Designing an antibody Fv against an ArsR family transcriptional regulator

Target, an ArsR family transcriptional regulator from Alphaproteobacteria: MNKVFDALSHPIRREVLELLKSGGMTAGELADRFPVSKPTMSGHFAKLKEAGLIHGENRKGSVVYSLNMSTLEEALHGFMGRVGIGAVPGTAQDASASTTGRDPTEGKEST

Starting Fv, numbered sequentially along each chain: VH: EVQLVQSGAEVKKPGASVKVSCKASGYKFTLSSIHWVRQAPGQGLEWIGGISPFNTLIIYRRKFQGRVTMTADTSTSTVYMELSSLRSEDTAVYYCARYGHGAFIYWGQGTLVTVSS VL: DVQVTQSPSSLSASVGDRVTITCRSSQSVKDDEDDSLLSWYLHKPGKAPQLLIYETSKRFSGVPDRFSGSGSGTDFTLTISSLQPEDFATYYCMQVYDTPNTFGQGTKVEIK

A model of the two together, with the target as the first chain:
Amino acid sequence: MNKVFDALSHPIRREVLELLKSGGMTAGELADRFPVSKPTMSGHFAKLKEAGLIHGENRKGSVVYSLNMSTLEEALHGFMGRVGIGAVPGTAQDASASTTGRDPTEGKEST
Amino acid sequence: EVQLVQSGAEVKKPGASVKVSCKASGYKFTLSSIHWVRQAPGQGLEWIGGISPFNTLIIYRRKFQGRVTMTADTSTSTVYMELSSLRSEDTAVYYCARYGHGAFIYWGQGTLVTVSS
Amino acid sequence: DVQVTQSPSSLSASVGDRVTITCRSSQSVKDDEDDSLLSWYLHKPGKAPQLLIYETSKRFSGVPDRFSGSGSGTDFTLTISSLQPEDFATYYCMQVYDTPNTFGQGTKVEIK
């Protein structure tokens, strides 16, 4: 969880995720879109990979990155469940959210 | 055919500002960042900064921080560079360039900015 | 900042000569894929710069075979195997390994 939110804190990393919504892209194609160095972009890709938000695959000497949407959805859903945002009583509720989502401060804003 | 077409030459007084445009065509505008490079008379090439055309992500060379502003308009495939508080040392030809493959693969024709009293 | 230093600052040569220009970076400009992020440009007065070589040795589209690049890490060379009348110009190397992107000082090639 902390790795996912840390990864989302940088605008370059958020833009990379936006770009990958339409399909996989090579590291080079992604890097060409930003005014920062290729080594800086590699650092951003590593942080996104470390958080499980993207997956890299070697194809003919180029790394192709793809979005891992389930990891992003799980992290956001878990956080939203803990603070009660968008919470709907349903069978798909995260069990970890139900054990850690009982924050006493959530009850004092009920008016 | 890839083209970067810049606005025309400008003559400015010290203390004024100048805004140079760079219109891209012949490729998908969002594929590459656009960078600005200048050459003062008798000098080499000097990188000013670069902008992602899809958002406001911008990197300026420190020497220009506070005097330069870059913007991009994706609806017209155009980037702009504005340099304020002009000095005579800012007299130069200003180029925009398309970034790709770790290089400036295509260049605009250049815009002469002359700063004189 | 990564500094890049060109040598020589100028040279004179005749049509048909082999010309060699060197560029040295203050630190390695090699990326994670072992590509060195150094490019070479040709610049004539009154014209835009033109890319010749990217990633040390890769010739850009439409660039004649007489232009070649070599080197790695910190030491790089542009070679013109047989100088043509249209090759008199100022040549620049540039690194993009680290921001700010930096150019060499330039090498003016004059035709005798």

All structures and effects described here were predicted by computation, and none was tested at the bench.

1. Introduced into the binder, heavy H35F gave a predicted affinity that was severely compromised. Heavy His35, in CDR-H1, had rested against target Pro35, whereas the variant could not be placed reliably on the target. Phenylalanine keeps a flat ring but is larger and cannot form side-chain hydrogen bonds, so the size or polarity of histidine probably mattered. The starting design remained the current lead.

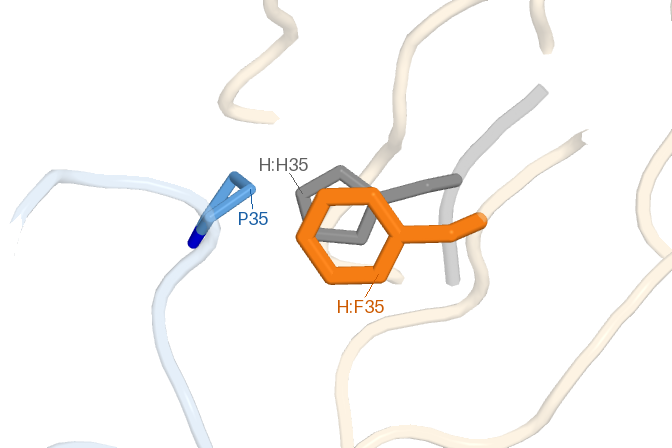
Heavy H35F beside target Pro35, with the old side chain gray, the new one orange and the target blue. In every panel, a dashed line is a polar contact in that particular model; the text counts only contacts that most of the models share.

2. In simulations of the complex, the heavy S33G+G50S+G100E variant bound far less favorably than the current lead. Heavy Ser33 had shared a main-chain hydrogen bond with target Asp32, bonded to the backbone of target Phe34, and lain against target Phe34 and Pro35. Heavy Gly50 and Gly100 had only grazed target Pro35 and Asp32, respectively. No dependable complex emerged, and the variant was dropped. Lost serine contacts, crowding at the former glycines or repulsion between glutamate and target Asp32 could each have contributed.

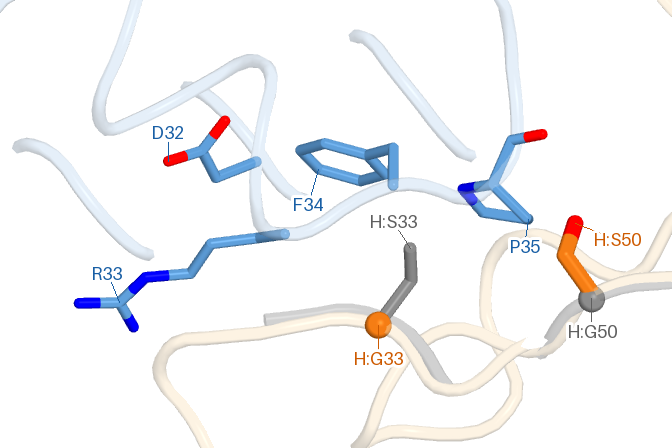
Heavy S33G and G50S, overlaid on the earlier pose, with target Asp32 to Pro35.

3. The heavy L31N variant was expected to bind about as well as the current lead. Heavy Leu31, in CDR-H1, had skimmed target Asp32 and Arg33, and asparagine formed a hydrogen bond to that arginine. The bond may only have repaid the cost of stripping water from its partners. Leucine was retained.

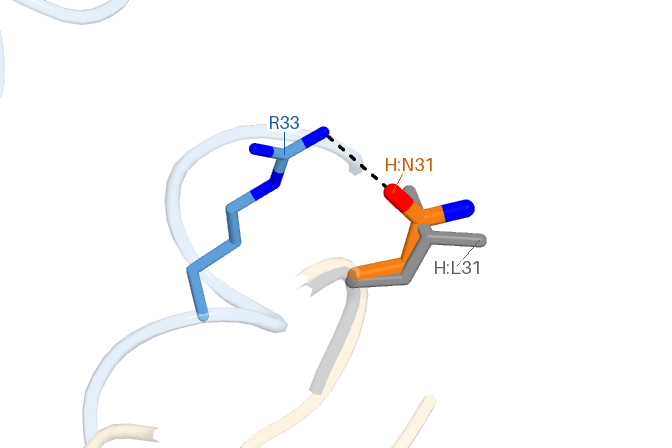
Heavy L31N beside target Arg33.

4. Computationally, the binder carrying heavy S52Y bound very unfavorably compared with the current lead. Heavy Ser52, in CDR-H2, had hydrogen-bonded to the backbone of target Arg33. With tyrosine, no well-defined binding mode was found, suggesting that a bulky ring did not fit so near the target's main chain. Serine stayed.

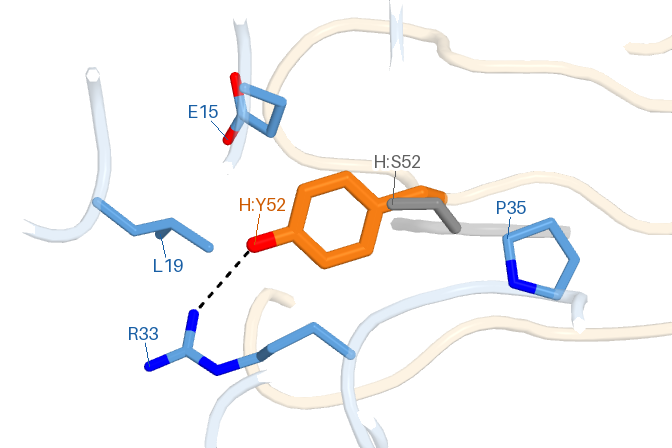
Heavy S52Y with target Glu15, Leu19, Arg33 and Pro35.

5. After heavy L31Q, the modelled binder held on to the target about as tightly as the current lead did. Glutamine, like leucine, made only glancing contact with target Asp32 and Arg33. The position appeared to accept polar and nonpolar side chains alike, and the replacement was not kept.

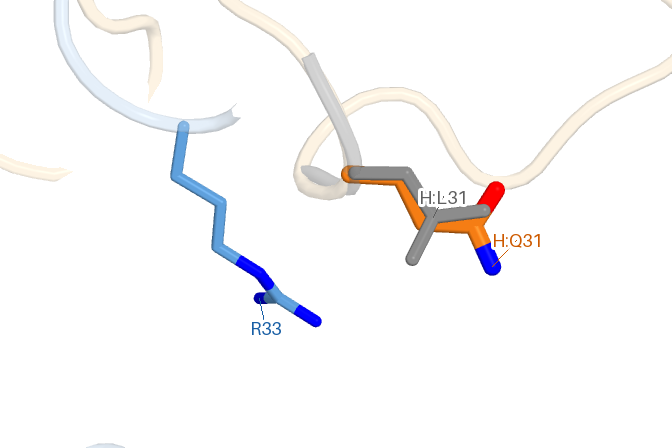
Heavy L31Q next to target Arg33.

6. Introduced into the binder, heavy Y99W improved the predicted affinity. At this CDR-H3 position, both tyrosine and tryptophan lay against target Asp32, and the broader indole may have filled the space better. Elsewhere, target Lys38 exchanged its salt bridge to light Glu55 for one to light Glu33, so part of the benefit could have been indirect. The variant became the current lead.

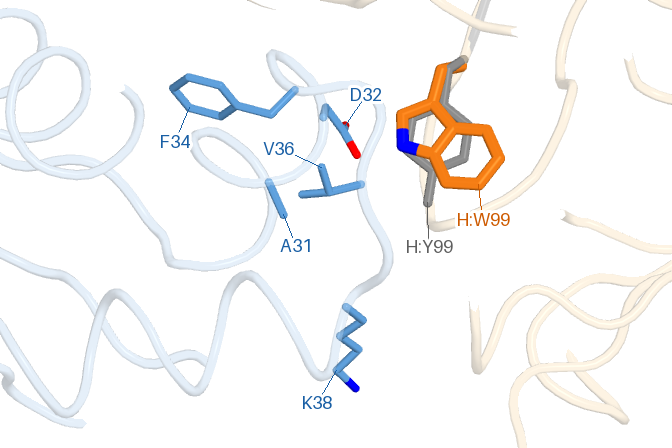
Heavy Y99W among target Ala31, Asp32, Phe34, Val36 and Lys38.

7. In simulations, the heavy G50R+I51F+S52D variant bound much less favorably than the current lead. All of the original CDR-H2 residues had brushed target Pro35, and heavy Ser52 by now made only light contact with target Arg33. The variant gave no trustworthy arrangement and was discarded. Added bulk or buried charge near the proline was a plausible cause, though no single replacement could be blamed.

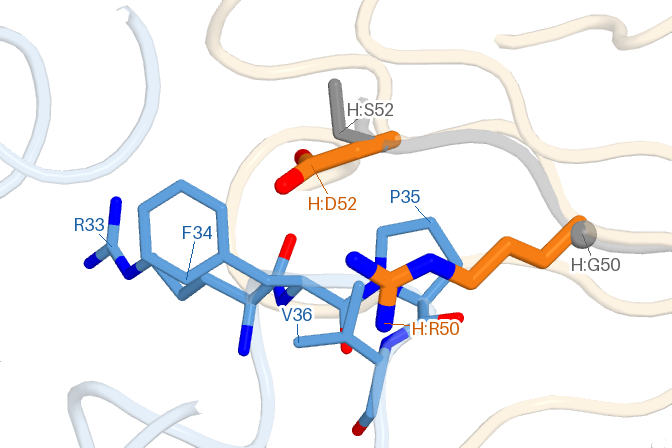
Heavy S52D and G50R, superimposed on the earlier pose, with target Arg33 to Val36.

8. The heavy S52N variant was predicted to bind about as well as the current lead. Serine had lightly touched target Arg33 and Pro35, and asparagine extended this faint contact to target Glu15 and Phe34. Heavy Trp99 gained a hydrogen bond to the backbone of target Phe34, and light Glu55 regained its salt bridge to target Lys38, with no net benefit that the contacts could explain. A modest polar side chain seemed to fit where tyrosine had not, but serine was kept.

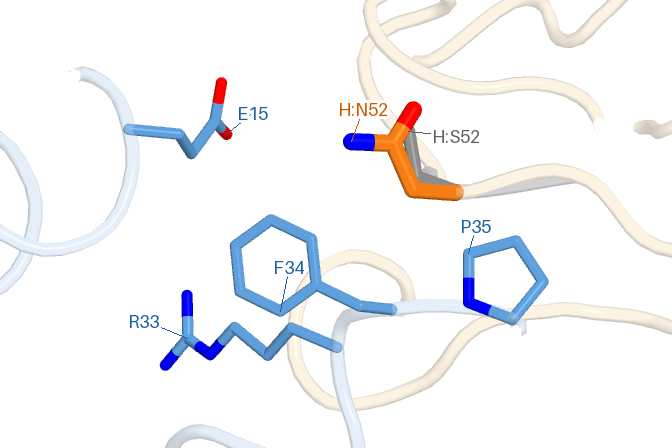
Heavy S52N with target Glu15, Arg33, Phe34 and Pro35.

9. Computationally, the binder carrying heavy T30V+L31V+W99Y bound unfavorably compared with the current lead. Heavy Val30 preserved threonine's hydrogen bond to target Arg33, which came from the binder's backbone, and heavy Val31 stayed as peripheral as leucine. Heavy Tyr99 still met target Asp32, while the salt bridge to target Lys38 moved from light Glu33 back to light Glu55. The decline was consistent with undoing step 6, although the valines could also have contributed. The lead was unchanged.

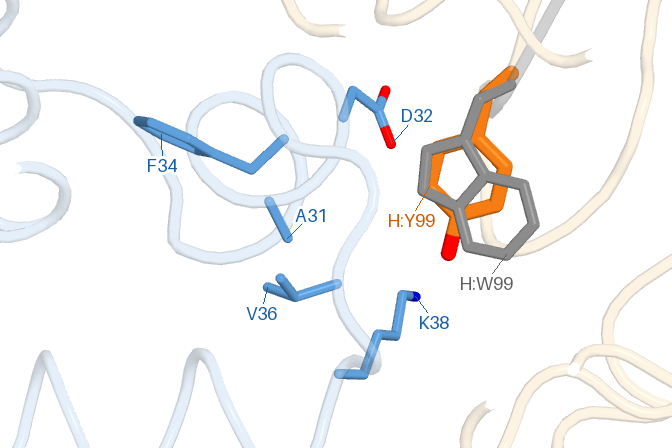
Heavy W99Y among target Ala31, Asp32, Phe34, Val36 and Lys38.

10. After heavy S52F, the binder was predicted to hold the target far more loosely than the current lead did. Serine had sat just within reach of target Arg33 and Pro35, and phenylalanine left the placement of the Fv uncertain. Together with steps 4 and 8, this pointed to a size limit that admitted asparagine but excluded aromatic rings. The replacement was rejected.

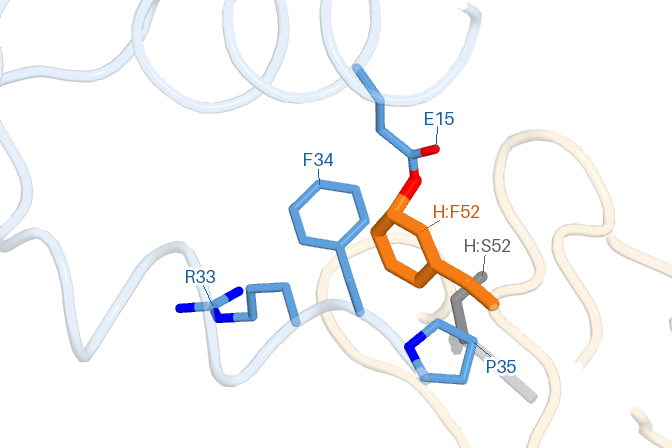
Heavy S52F near target Glu15, Arg33, Phe34 and Pro35.

11. Introduced together, heavy L31N+F54R and light E33D improved the computed affinity. Heavy Asn31 again replaced leucine's slight contact with a hydrogen bond to target Arg33. In CDR-H2, heavy Phe54 had leaned on target Glu15 and Leu19; arginine kept the glutamate contact and formed a salt bridge to target Glu18. Light Asp33, in CDR-L1, preserved the salt bridge to target Lys38 with a shorter side chain. Heavy Thr56 also gained contact with target Pro11 and a hydrogen bond to target Glu15, heavy Trp99 bonded to the backbone of target Phe34, and heavy Ile59 lost its contact with target Val36. Arginine plausibly suited this acidic helix face, and L31N alone had been neutral, but the gain could not be assigned to one replacement. All three were carried into the current lead.

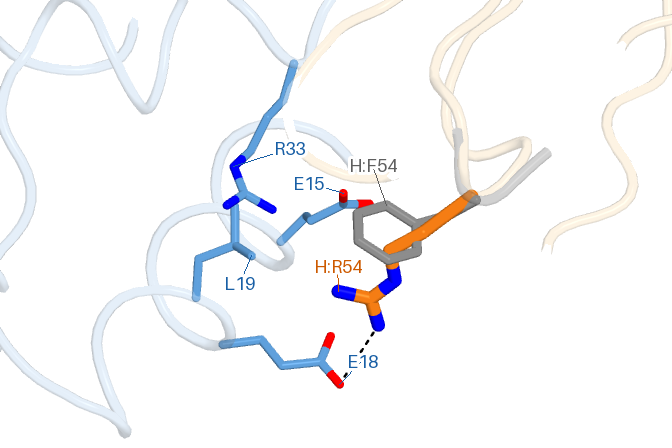
Heavy F54R with target Glu15, Glu18, Leu19 and Arg33.

12. In simulations of the complex, the heavy S33Y+P53Y+L57M variant bound far less favorably than the current lead. Heavy Ser33 had been bonded backbone to backbone with target Asp32 and nestled against target Phe34 and Pro35. Heavy Pro53 had grazed target Arg33, and heavy Leu57 had covered target Ile12 and Pro35. The variant found no convincing fit and was set aside. The tyrosines may have crowded the target, or losing proline may have reshaped CDR-H2.

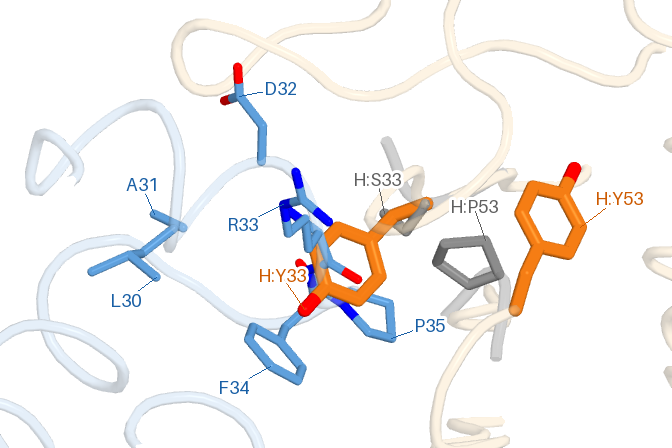
Heavy S33Y and P53Y, overlaid on the earlier pose, with target Leu30 to Pro35.

13. The heavy S33T+I51L+S52G variant was expected to bind less tightly than the current lead. Heavy Thr33 pressed against target Arg33, Phe34 and Pro35 but lacked serine's main-chain bond to target Asp32. Heavy Leu51 and Gly52 only brushed target Pro35, much as their predecessors had. Heavy Thr30 lost its bond to target Arg33, and heavy Thr56 lost its contact with target Pro11 and its bond to target Glu15. Heavy Asn31 engaged target Arg33 more closely and heavy Arg54 formed a salt bridge to target Glu15, apparently without compensating. The pattern suggested that the loops had shifted, and the variant was not adopted.

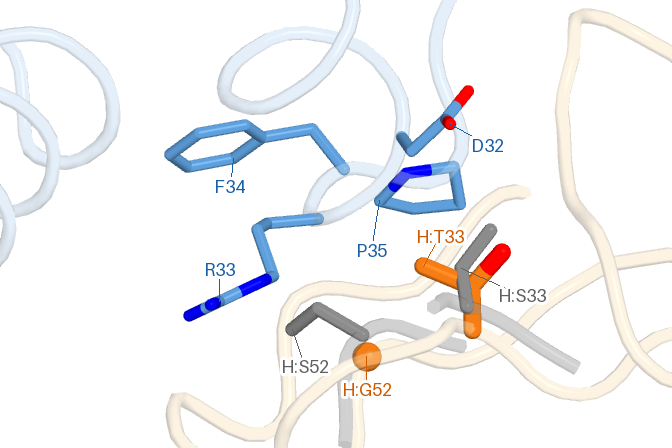
Heavy S33T and S52G with target Asp32 to Pro35.

14. Computationally, the binder carrying heavy S33H+I51K and light D35Y bound very unfavorably compared with the current lead. Histidine enlarged the closely fitted heavy Ser33, lysine put a charge where heavy Ile51 had skimmed target Pro35, and tyrosine removed the acid with which light Asp35 had paired with target Lys38. Any of these could have been costly, and no reliable structure was available to separate them. The current lead stood.

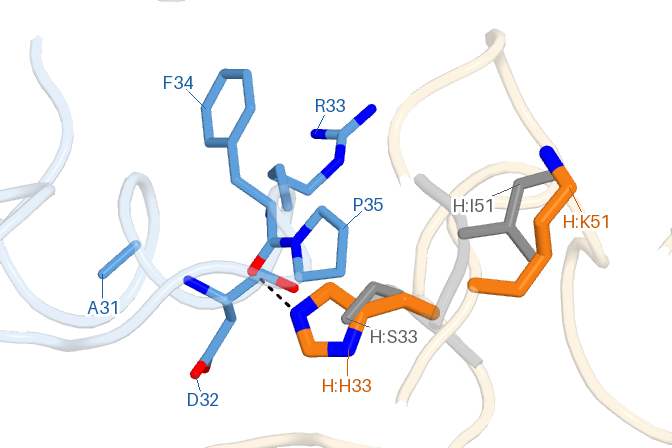
Heavy S33H and I51K with target Ala31 to Pro35.

15. After light E55D, the modelled binder held on about as tightly as the current lead did. Light Glu55, in CDR-L2, had been only marginally in contact with target Lys38, and the shorter aspartate made no lasting contact with the target. The acidic residues of CDR-L1 probably satisfied that lysine already. Glutamate was retained.

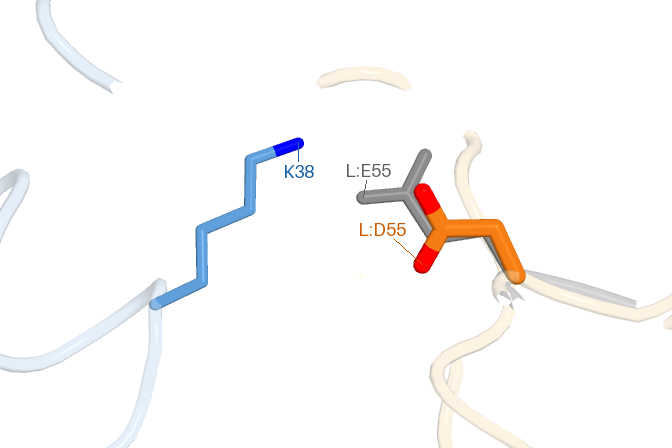
Light E55D beside target Lys38.

The best design came from step 11 and carried heavy L31N+F54R+Y99W and light E33D. It was predicted to bind better than the starting Fv, with a confidently modelled interface.

Final sequence: VH: EVQLVQSGAEVKKPGASVKVSCKASGYKFTNSSIHWVRQAPGQGLEWIGGISPRNTLIIYRRKFQGRVTMTADTSTSTVYMELSSLRSEDTAVYYCARWGHGAFIYWGQGTLVTVSS VL: DVQVTQSPSSLSASVGDRVTITCRSSQSVKDDDDDSLLSWYLHKPGKAPQLLIYETSKRFSGVPDRFSGSGSGTDFTLTISSLQPEDFATYYCMQVYDTPNTFGQGTKVEIK

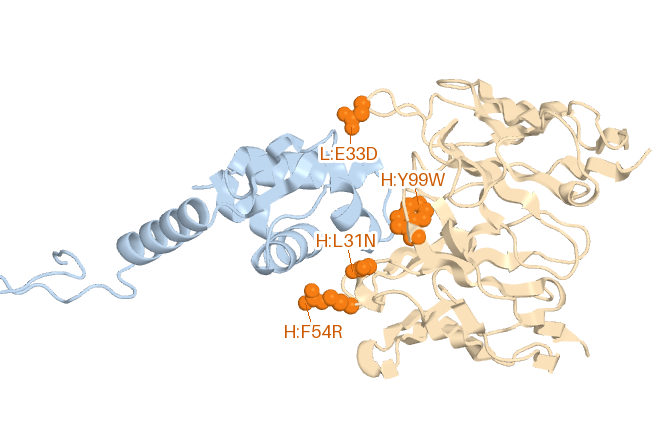
The final complex, with the target pale blue, the binder pale orange and the side chains that differed from the start as orange spheres.

Overall, the predictions favored a close fit to the target segment from Asp32 to Pro35. The backbones of heavy Thr30, Ser33 and His101 supplied hydrogen bonds there, while heavy His35 and Leu57 lay against target Pro35. Tryptophan was preferred to tyrosine at heavy position 99. Heavy position 52 suited a small polar residue, whereas heavy position 31 accepted leucine, asparagine or glutamine.

On either side, the favored design matched the target's charges. Heavy Arg54 faced target Glu15 and Glu18, supported by heavy Thr56, and light Asp31, Asp33 and Asp35 gathered around target Lys38, with light Leu37 and Tyr97 against target Pro39. The predictions most clearly disfavored aromatic rings at heavy position 52 and phenylalanine at heavy position 35. They also argued against replacing heavy Ser33, Gly50 or Ile51, although those positions were only ever changed in combination with others.